# Editing a nanobody against a Salinicoccus YueH-like protein

Target, a YueH-like protein from Salinicoccus (possibly one domain of it): MLQIQTSINDARMPVFIFPHEERNTYIVSIPDMNFSLEYSRALTEADQAEEIVLHLFNVMDEAACEAVARDITRATSTK

Starting nanobody (VHH): EVQLVESGGGLVQAGGSLRLSCVASGIIISDHYMAWYRQPPGNERDWVATIGRRRTLYADSVKGRFTVSRDNAKNTLYLQMNSLEPEDTATYYCWDSRTKIWGQGTLVTVSS

Folding the sequences together gives this model.
């Protein structure tokens, strides 16, 4: 499990990232936003970022979506 | 002064095809996250699809039948609807994520 901090509306929030080895996915949780998403680890880093952005629009504006997606994909791209 | 104007709606028989247009003015949409929604008569507005810069996400009910595309030269978003079903009958709206502006909608009626 990875845990990172991201900034949403000037508040720092924990983001939990669970690699699901059997399904070859990441499961991302932002409990303070009541948000979760599962997406494929086989996607390129750019496509993973866009998958996250596409699902975040219902909870935050575009700039925030892009920033959060960048923080998450940066954390998962260490390998 | 920002406007989104949908067009292309009409009456079509089940199994038919229709292409909707959403023409933007007052903004350049080439890199915007934009969406199509629909509101069936007497129901809430339902999400249909969202186009990003690299990917397009579709509701399960329209996957494989609907395709979103963008023509940057015409500053226009399209919704190609194939294999239409009576359940697709709705007013279709486009939406821009950056301005949060909705279009006025275009009515699609699918007869059996």
């Amino acid at each position: 499990m990875l845990q990172i901090q991201t900034s949403i509306n000037d508040a720092r929030m924990p983001v939990f990232i669970f690699p699901h080895e059997e399904r070859n996915t990441y499961i991302v949780s932002i409990p303070d936003m009541n948000f979760s998403l599962e997406y494929s680890r086989a996607l390129t880093e750019a496509d993973q970022a866009e998958e996250i952005v596409l699902h975040l629009f219902n909870v935050m504006d575009e700039a925030a979506c892009e920033a959060v997606a960048r923080d998450i994909t940066r954390a998962t791209s260490t390998k | 002064e920002v406007q989104l104007v949908e067009s292309g709606g009409g009456l079509v028989q089940a199994g038919g095809s229709l292409r909707l247009s959403c023409v933007a003015s007052g903004i350049i949409i080439s890199d915007h996250y934009m969406a199509w929604y629909r509101q069936p008569p007497g129901n809430e507005r339902d999400w249909v699809a969202t186009i990003g810069r690299r990917r397009t996400l579709y509701a399960d009910s329209v996957k494989g039948r609907f395709t979103v595309s963008r023509d940057n030269a015409k500053n226009t978003l399209y919704l190609q609807m194939n294999s239409l079903e009576p359940e697709d009958t709705a007013t279709y709206y486009c939406w821009d994520s950056r301005t949060k502006i909705w279009g006025q909608g275009t009515l699609v009626t699918v007869s059996s």

The target site is largely helical. It combines acidic residues (Asp47, Glu50, Glu51, Asp61, Glu62, Glu66) with nonpolar ones (Leu43, Val53, Leu54, Phe57). Numbering is sequential along each chain and follows no antibody scheme.

All structures and binding outcomes here are computed, and none is measured. Each mutant is built on and compared with the reference, the best design so far.

## 1. Tyr33Phe/Gly52Ala

In the model, Tyr33Phe/Gly52Ala binds less favorably than the reference. In CDR1, Tyr33 rests against target Glu50, Val53, Leu54, Phe57 and Glu62, while Gly52 in CDR2 grazes Glu50 and Leu54. The mutant has no reliable placement, so the lost hydroxyl and added methyl cannot be judged separately.

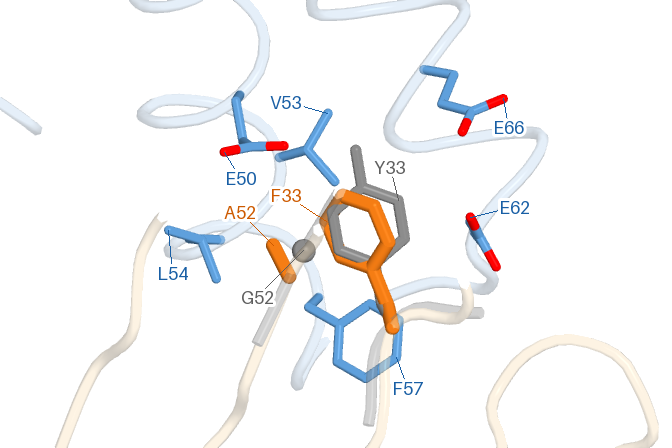
Tyr33Phe/Gly52Ala near target Glu50, Leu54 and Phe57, with old side chains gray, new ones orange and target residues blue. The close-ups each come from a single predicted structure, whose polar contacts are dashed; the discussion ignores those that don't recur across predictions.

## 2. Arg53Asn

For Arg53Asn, predicted binding holds steady. This CDR2 position gives up salt bridges to target Glu62 and Glu66 but keeps its backbone hydrogen bond to Glu50, and binder Arg55 picks up target Leu43. The bridges seem dispensable, so the reference stays.

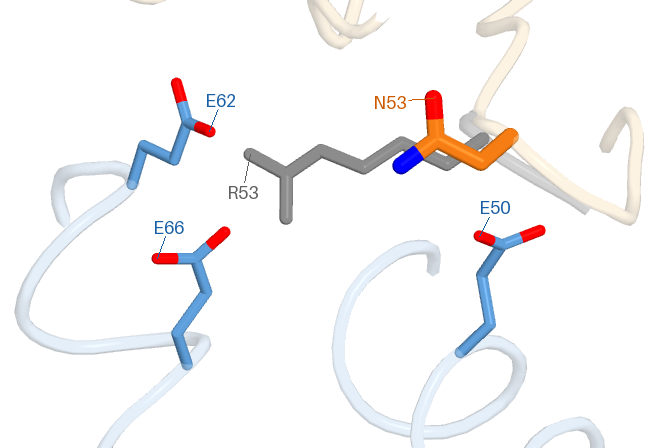
Arg53Asn with target Glu50, Glu62 and Glu66.

## 3. Gly52Tyr/Arg53Asn

With Gly52Tyr/Arg53Asn, computed binding trails the reference, and the complex is too uncertain to read contacts from. Asn53 alone is tolerated, which implicates Tyr52. Its ring may not fit so close to the target helix.

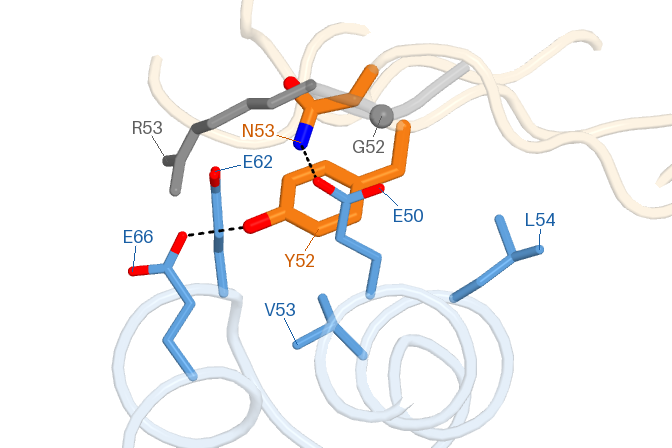
Gly52Tyr/Arg53Asn with target Glu50, Leu54, Glu62 and Glu66.

## 4. Arg53Lys

The sequence containing Arg53Lys is predicted to bind about as tightly as the reference, which stays. Lysine preserves the charge, the backbone bond to target Glu50 and the Glu66 salt bridge. Losing the Glu62 bridge again has little apparent cost.

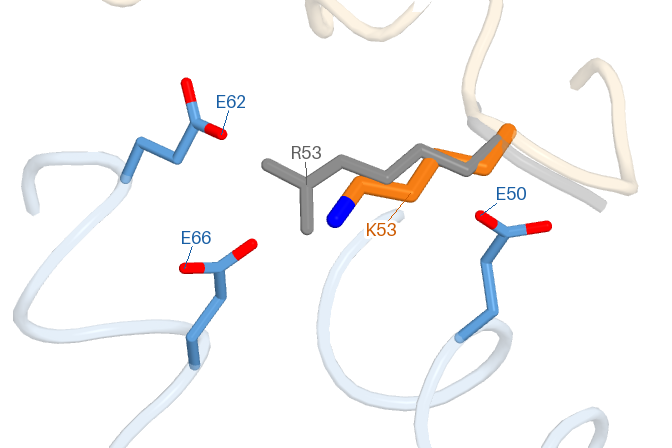
Arg53Lys with target Glu50, Glu62 and Glu66.

## 5. Tyr33Leu/Gly52Gln

After Tyr33Leu/Gly52Gln, modelled binding deteriorates, and no dependable binding geometry emerges. Leucine offers less surface than tyrosine to target Val53, Leu54 and Phe57, while glutamine adds bulk beside Glu50. Either edit could be responsible.

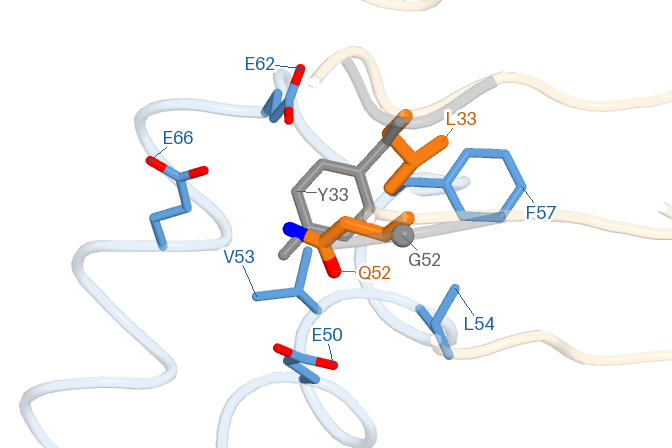
Tyr33Leu/Gly52Gln with target Glu50, Val53, Leu54 and Phe57.

## 6. Arg55Lys/Leu57Pro

Under Arg55Lys/Leu57Pro, the interface is expected to weaken. In the reference CDR2, Arg55 lies along target Asp47 and Glu50 and pairs with Glu51, while Leu57 covers Leu54 and His55. Lysine keeps the charge, whereas proline removes a backbone NH and may distort the strand. The mutant's placement is uncertain, leaving the cause open.

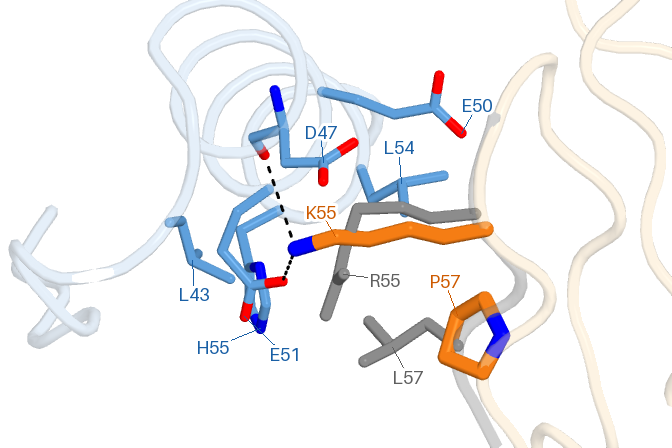
Arg55Lys/Leu57Pro with target Asp47, Glu50, Glu51, Leu54 and His55.

## 7. Tyr33Met/Ser97Asn

In the model, Tyr33Met/Ser97Asn binds less favorably than the reference. Ser97, in CDR3, touches target Phe57 and hydrogen-bonds to Glu62. The mutant enlarges this polar residue and removes the ring at binder position 33, but gives no trustworthy complex to show which matters.

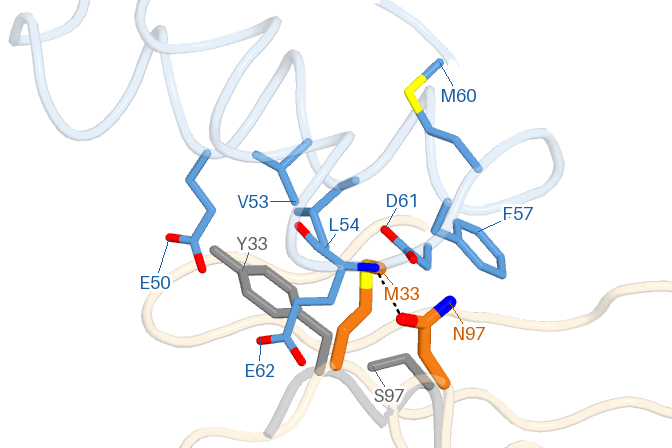
Tyr33Met/Ser97Asn with target Val53, Leu54, Phe57 and Glu62.

## 8. Ser97Leu

For Ser97Leu, predicted binding is about level, and the reference stays. Leucine leans on target Phe57 and Glu62 without serine's hydrogen bond. Binder Thr50 gains contact with Phe57 as Tyr33 loses it. The new packing may simply offset the losses.

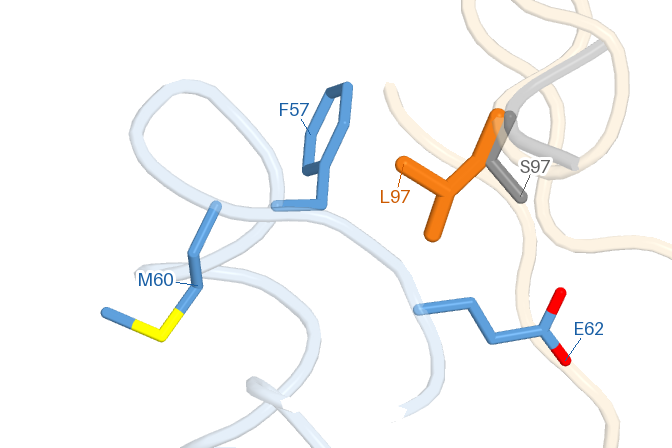
Ser97Leu with target Phe57, Met60 and Glu62.

## 9. Ser97Trp

With Ser97Trp, computed binding far surpasses the reference. Where serine reaches only target Phe57 and Glu62, tryptophan also spans Val53, Asn58, Asp61 and Cys65. Binder Ala35 and Thr50 close on Phe57 too, although Tyr33 leaves Glu62. The broad indole probably fills space that serine and leucine leave open. This mutant becomes the reference.

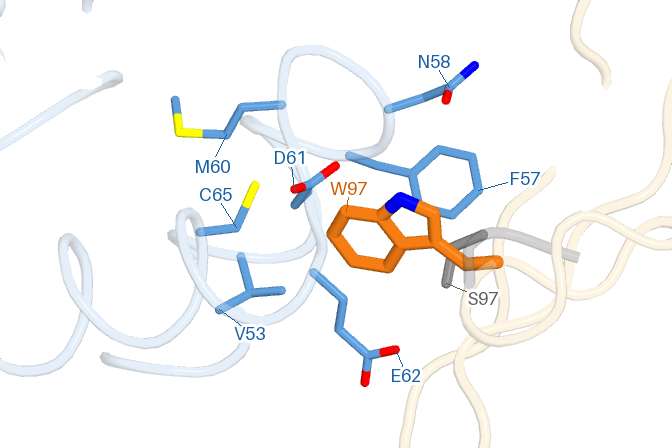
Ser97Trp with target Val53, Phe57, Asn58, Asp61, Glu62 and Cys65.

## 10. Arg53Pro/Trp97Leu

The sequence containing Arg53Pro/Trp97Leu is predicted to bind more loosely. Proline touches target Glu50 but loses the backbone hydrogen bond and both salt bridges. Leu97 retains only Phe57 and Glu62. Binder Arg54 forms new bonds to target Ala46 and Glu50, apparently too little to compensate for the combined losses.

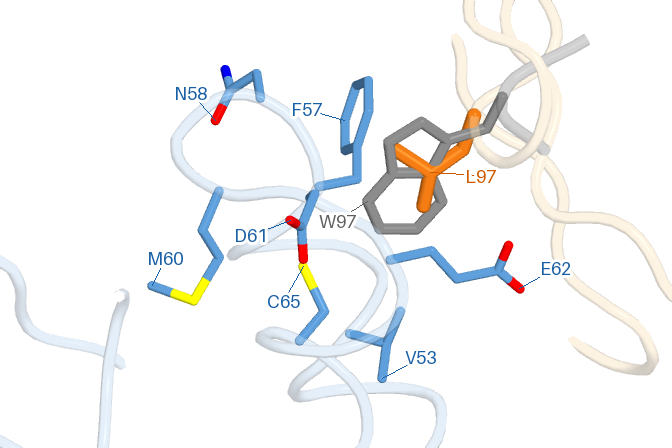
Trp97Leu with target Val53, Phe57, Asn58, Glu62 and Cys65.

## 11. Met34Leu/Thr56Ser

After Met34Leu/Thr56Ser, modelled binding improves. Position 34 in CDR1 has no lasting target contact either way, and position 56 in CDR2 only brushes target Leu54. The contacts do not explain the gain. Both edits enter the reference.

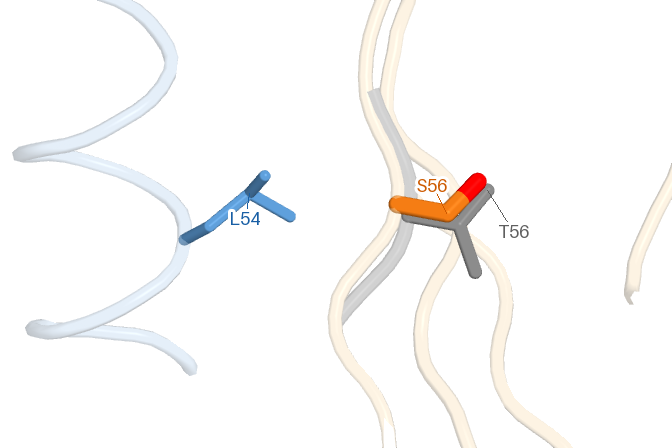
Thr56Ser with target Leu54.

## 12. Arg54His/Tyr58Ser

Under Arg54His/Tyr58Ser, the interface is expected to strengthen. His54 replaces a salt bridge to target Asp47 with a hydrogen bond and keeps the backbone bond to Glu50. Binder position 58 stays clear of the target.

Framework residues Tyr37 and Trp47 now meet target Phe57, while Arg53 loses both salt bridges and Tyr33 its hydrogen bond to Glu50. Enclosing Phe57 may outweigh these polar losses, though neither edit can be credited alone. Both are carried forward.

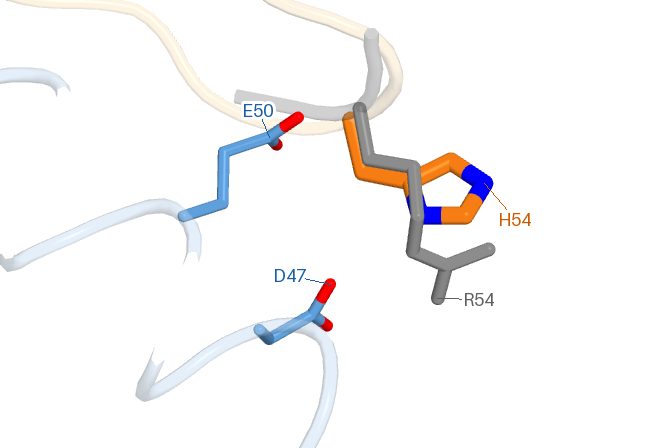
Arg54His with target Asp47 and Glu50.

## 13. Ala35Val/Gly52Arg

In the model, Ala35Val/Gly52Arg binds far less favorably than the reference. Val35 still touches target Phe57, and Arg52 and Arg53 both form salt bridges to Glu50. However, Arg53 loses its backbone bond to Glu50, Tyr33 leaves that residue, and Tyr37 leaves Phe57. Extra bulk at either edited position may push the surfaces out of register.

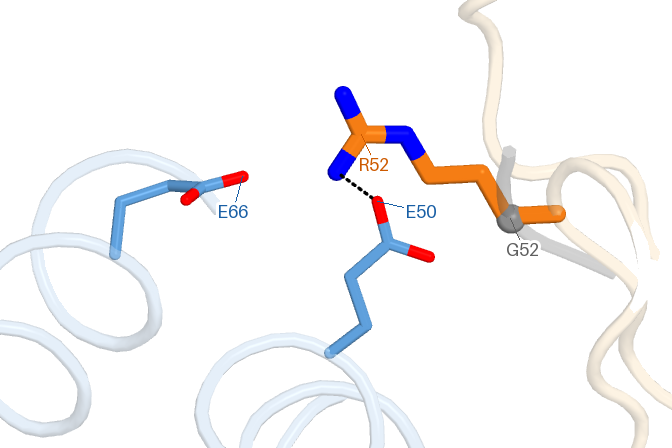
Gly52Arg with target Glu50 and Glu66.

## 14. Trp97Leu

For Trp97Leu, predicted binding is lower. Leucine keeps target Phe57 and Glu62 but loses Val53, Asn58, Asp61 and Cys65. Binder Ala35 and Tyr37 also leave Phe57, and Trp95 leaves Asn58, despite a new backbone bond from Arg98 to Glu62. This isolated edit suggests that the indole supports neighboring contacts as well as its own.

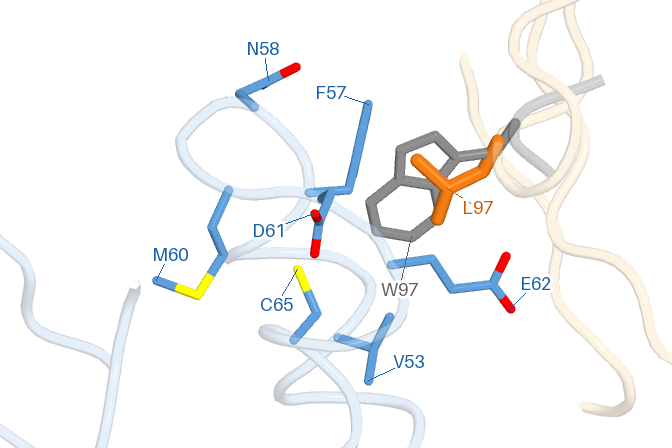
Trp97Leu with target Val53, Phe57, Asn58, Asp61, Glu62 and Cys65.

## 15. Tyr33Met/Leu57Arg

With Tyr33Met/Leu57Arg, computed binding falls far behind the reference. Met33 keeps target Val53 and Leu54 but loses Glu50. Arg57 maintains contact with target Leu54 and His55 and adds hydrogen bonds to both, yet binder Ala35 and Tyr37 withdraw from Phe57. The lost packing probably outweighs the new bonds, but the edits' separate effects are unknown.

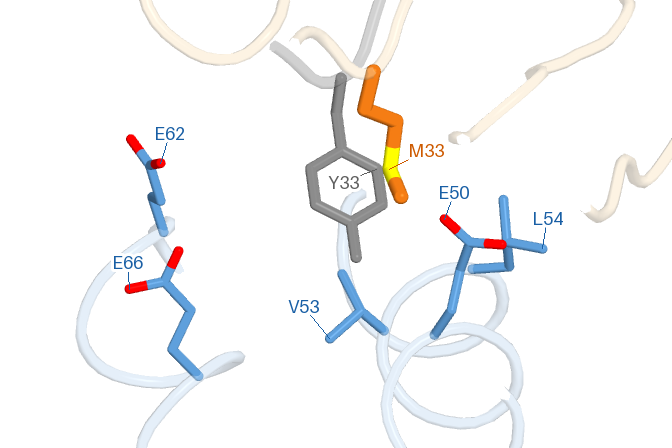
Tyr33Met with target Glu50, Val53 and Leu54.

## 16. Arg53Leu

The sequence containing Arg53Leu is predicted to bind much more loosely. The backbone bond to target Glu50 survives, while binder Trp95 and Trp97 lose Asn58. This reference already lacks the Arg53 salt bridges, so contacts explain little of the drop. Since asparagine and lysine are tolerated in the starting design, these acidic surroundings may prefer a polar side chain.

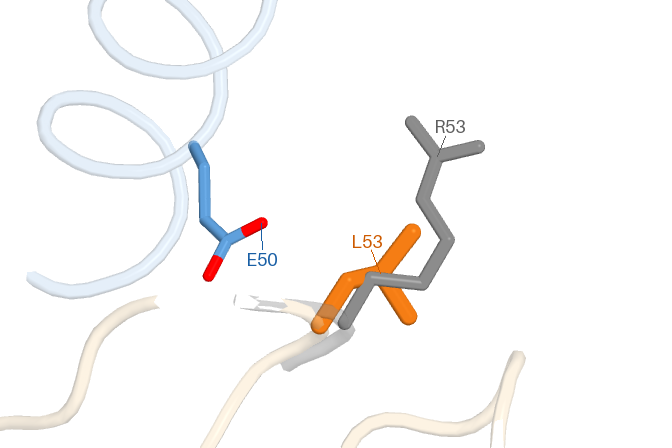
Arg53Leu with target Glu50.

## The best design

Mutant 12 is the best overall, carrying Met34Leu/Arg54His/Thr56Ser/Tyr58Ser/Ser97Trp. It is predicted to bind far better than the start, and its interface is modelled with confidence.

Final sequence: EVQLVESGGGLVQAGGSLRLSCVASGIIISDHYLAWYRQPPGNERDWVATIGRHRSLSADSVKGRFTVSRDNAKNTLYLQMNSLEPEDTATYYCWDWRTKIWGQGTLVTVSS

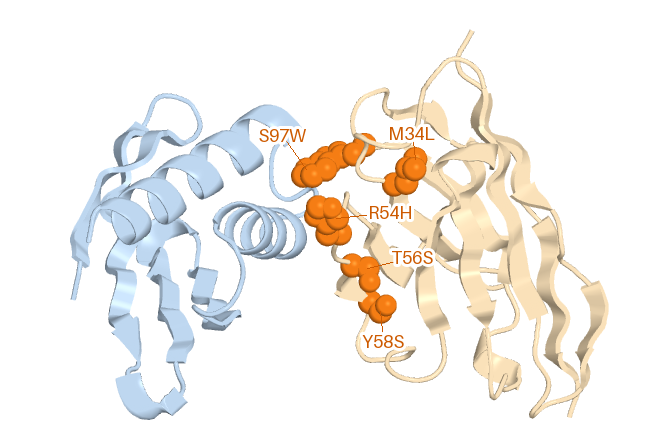
The whole final complex, with the target pale blue, the binder pale orange and side chains that differ from the start as orange spheres.

## What the target wants

The predictions favor enclosing target Phe57. Tryptophan at binder position 97 gives the clearest gain, supported by Ala35, Tyr37, Trp47, Thr50 and Trp95. Nearby, binder Tyr33 and Leu57 cover target Leu54. Keeping an aromatic and a nonpolar side chain there looks prudent, although both are tested only in paired edits.

Along the acidic helix, the predictions favor backbone hydrogen bonds from binder positions 53 to 55 to target Glu50, with a polar residue at 53. The best design also pairs His54 with target Asp47, Arg55 with Glu51 and Arg98 with Glu62. It retains Leu34, Ser56 and Ser58, whose individual contributions are unresolved.

The predictions argue against shrinking Trp97, placing leucine at 53 or enlarging Gly52, where every replacement belongs to a poorer double mutant. Both mutants that put proline in CDR2 also fare worse. Extra salt bridges or hydrogen bonds appear to be a poor trade when they cost packing around target Phe57.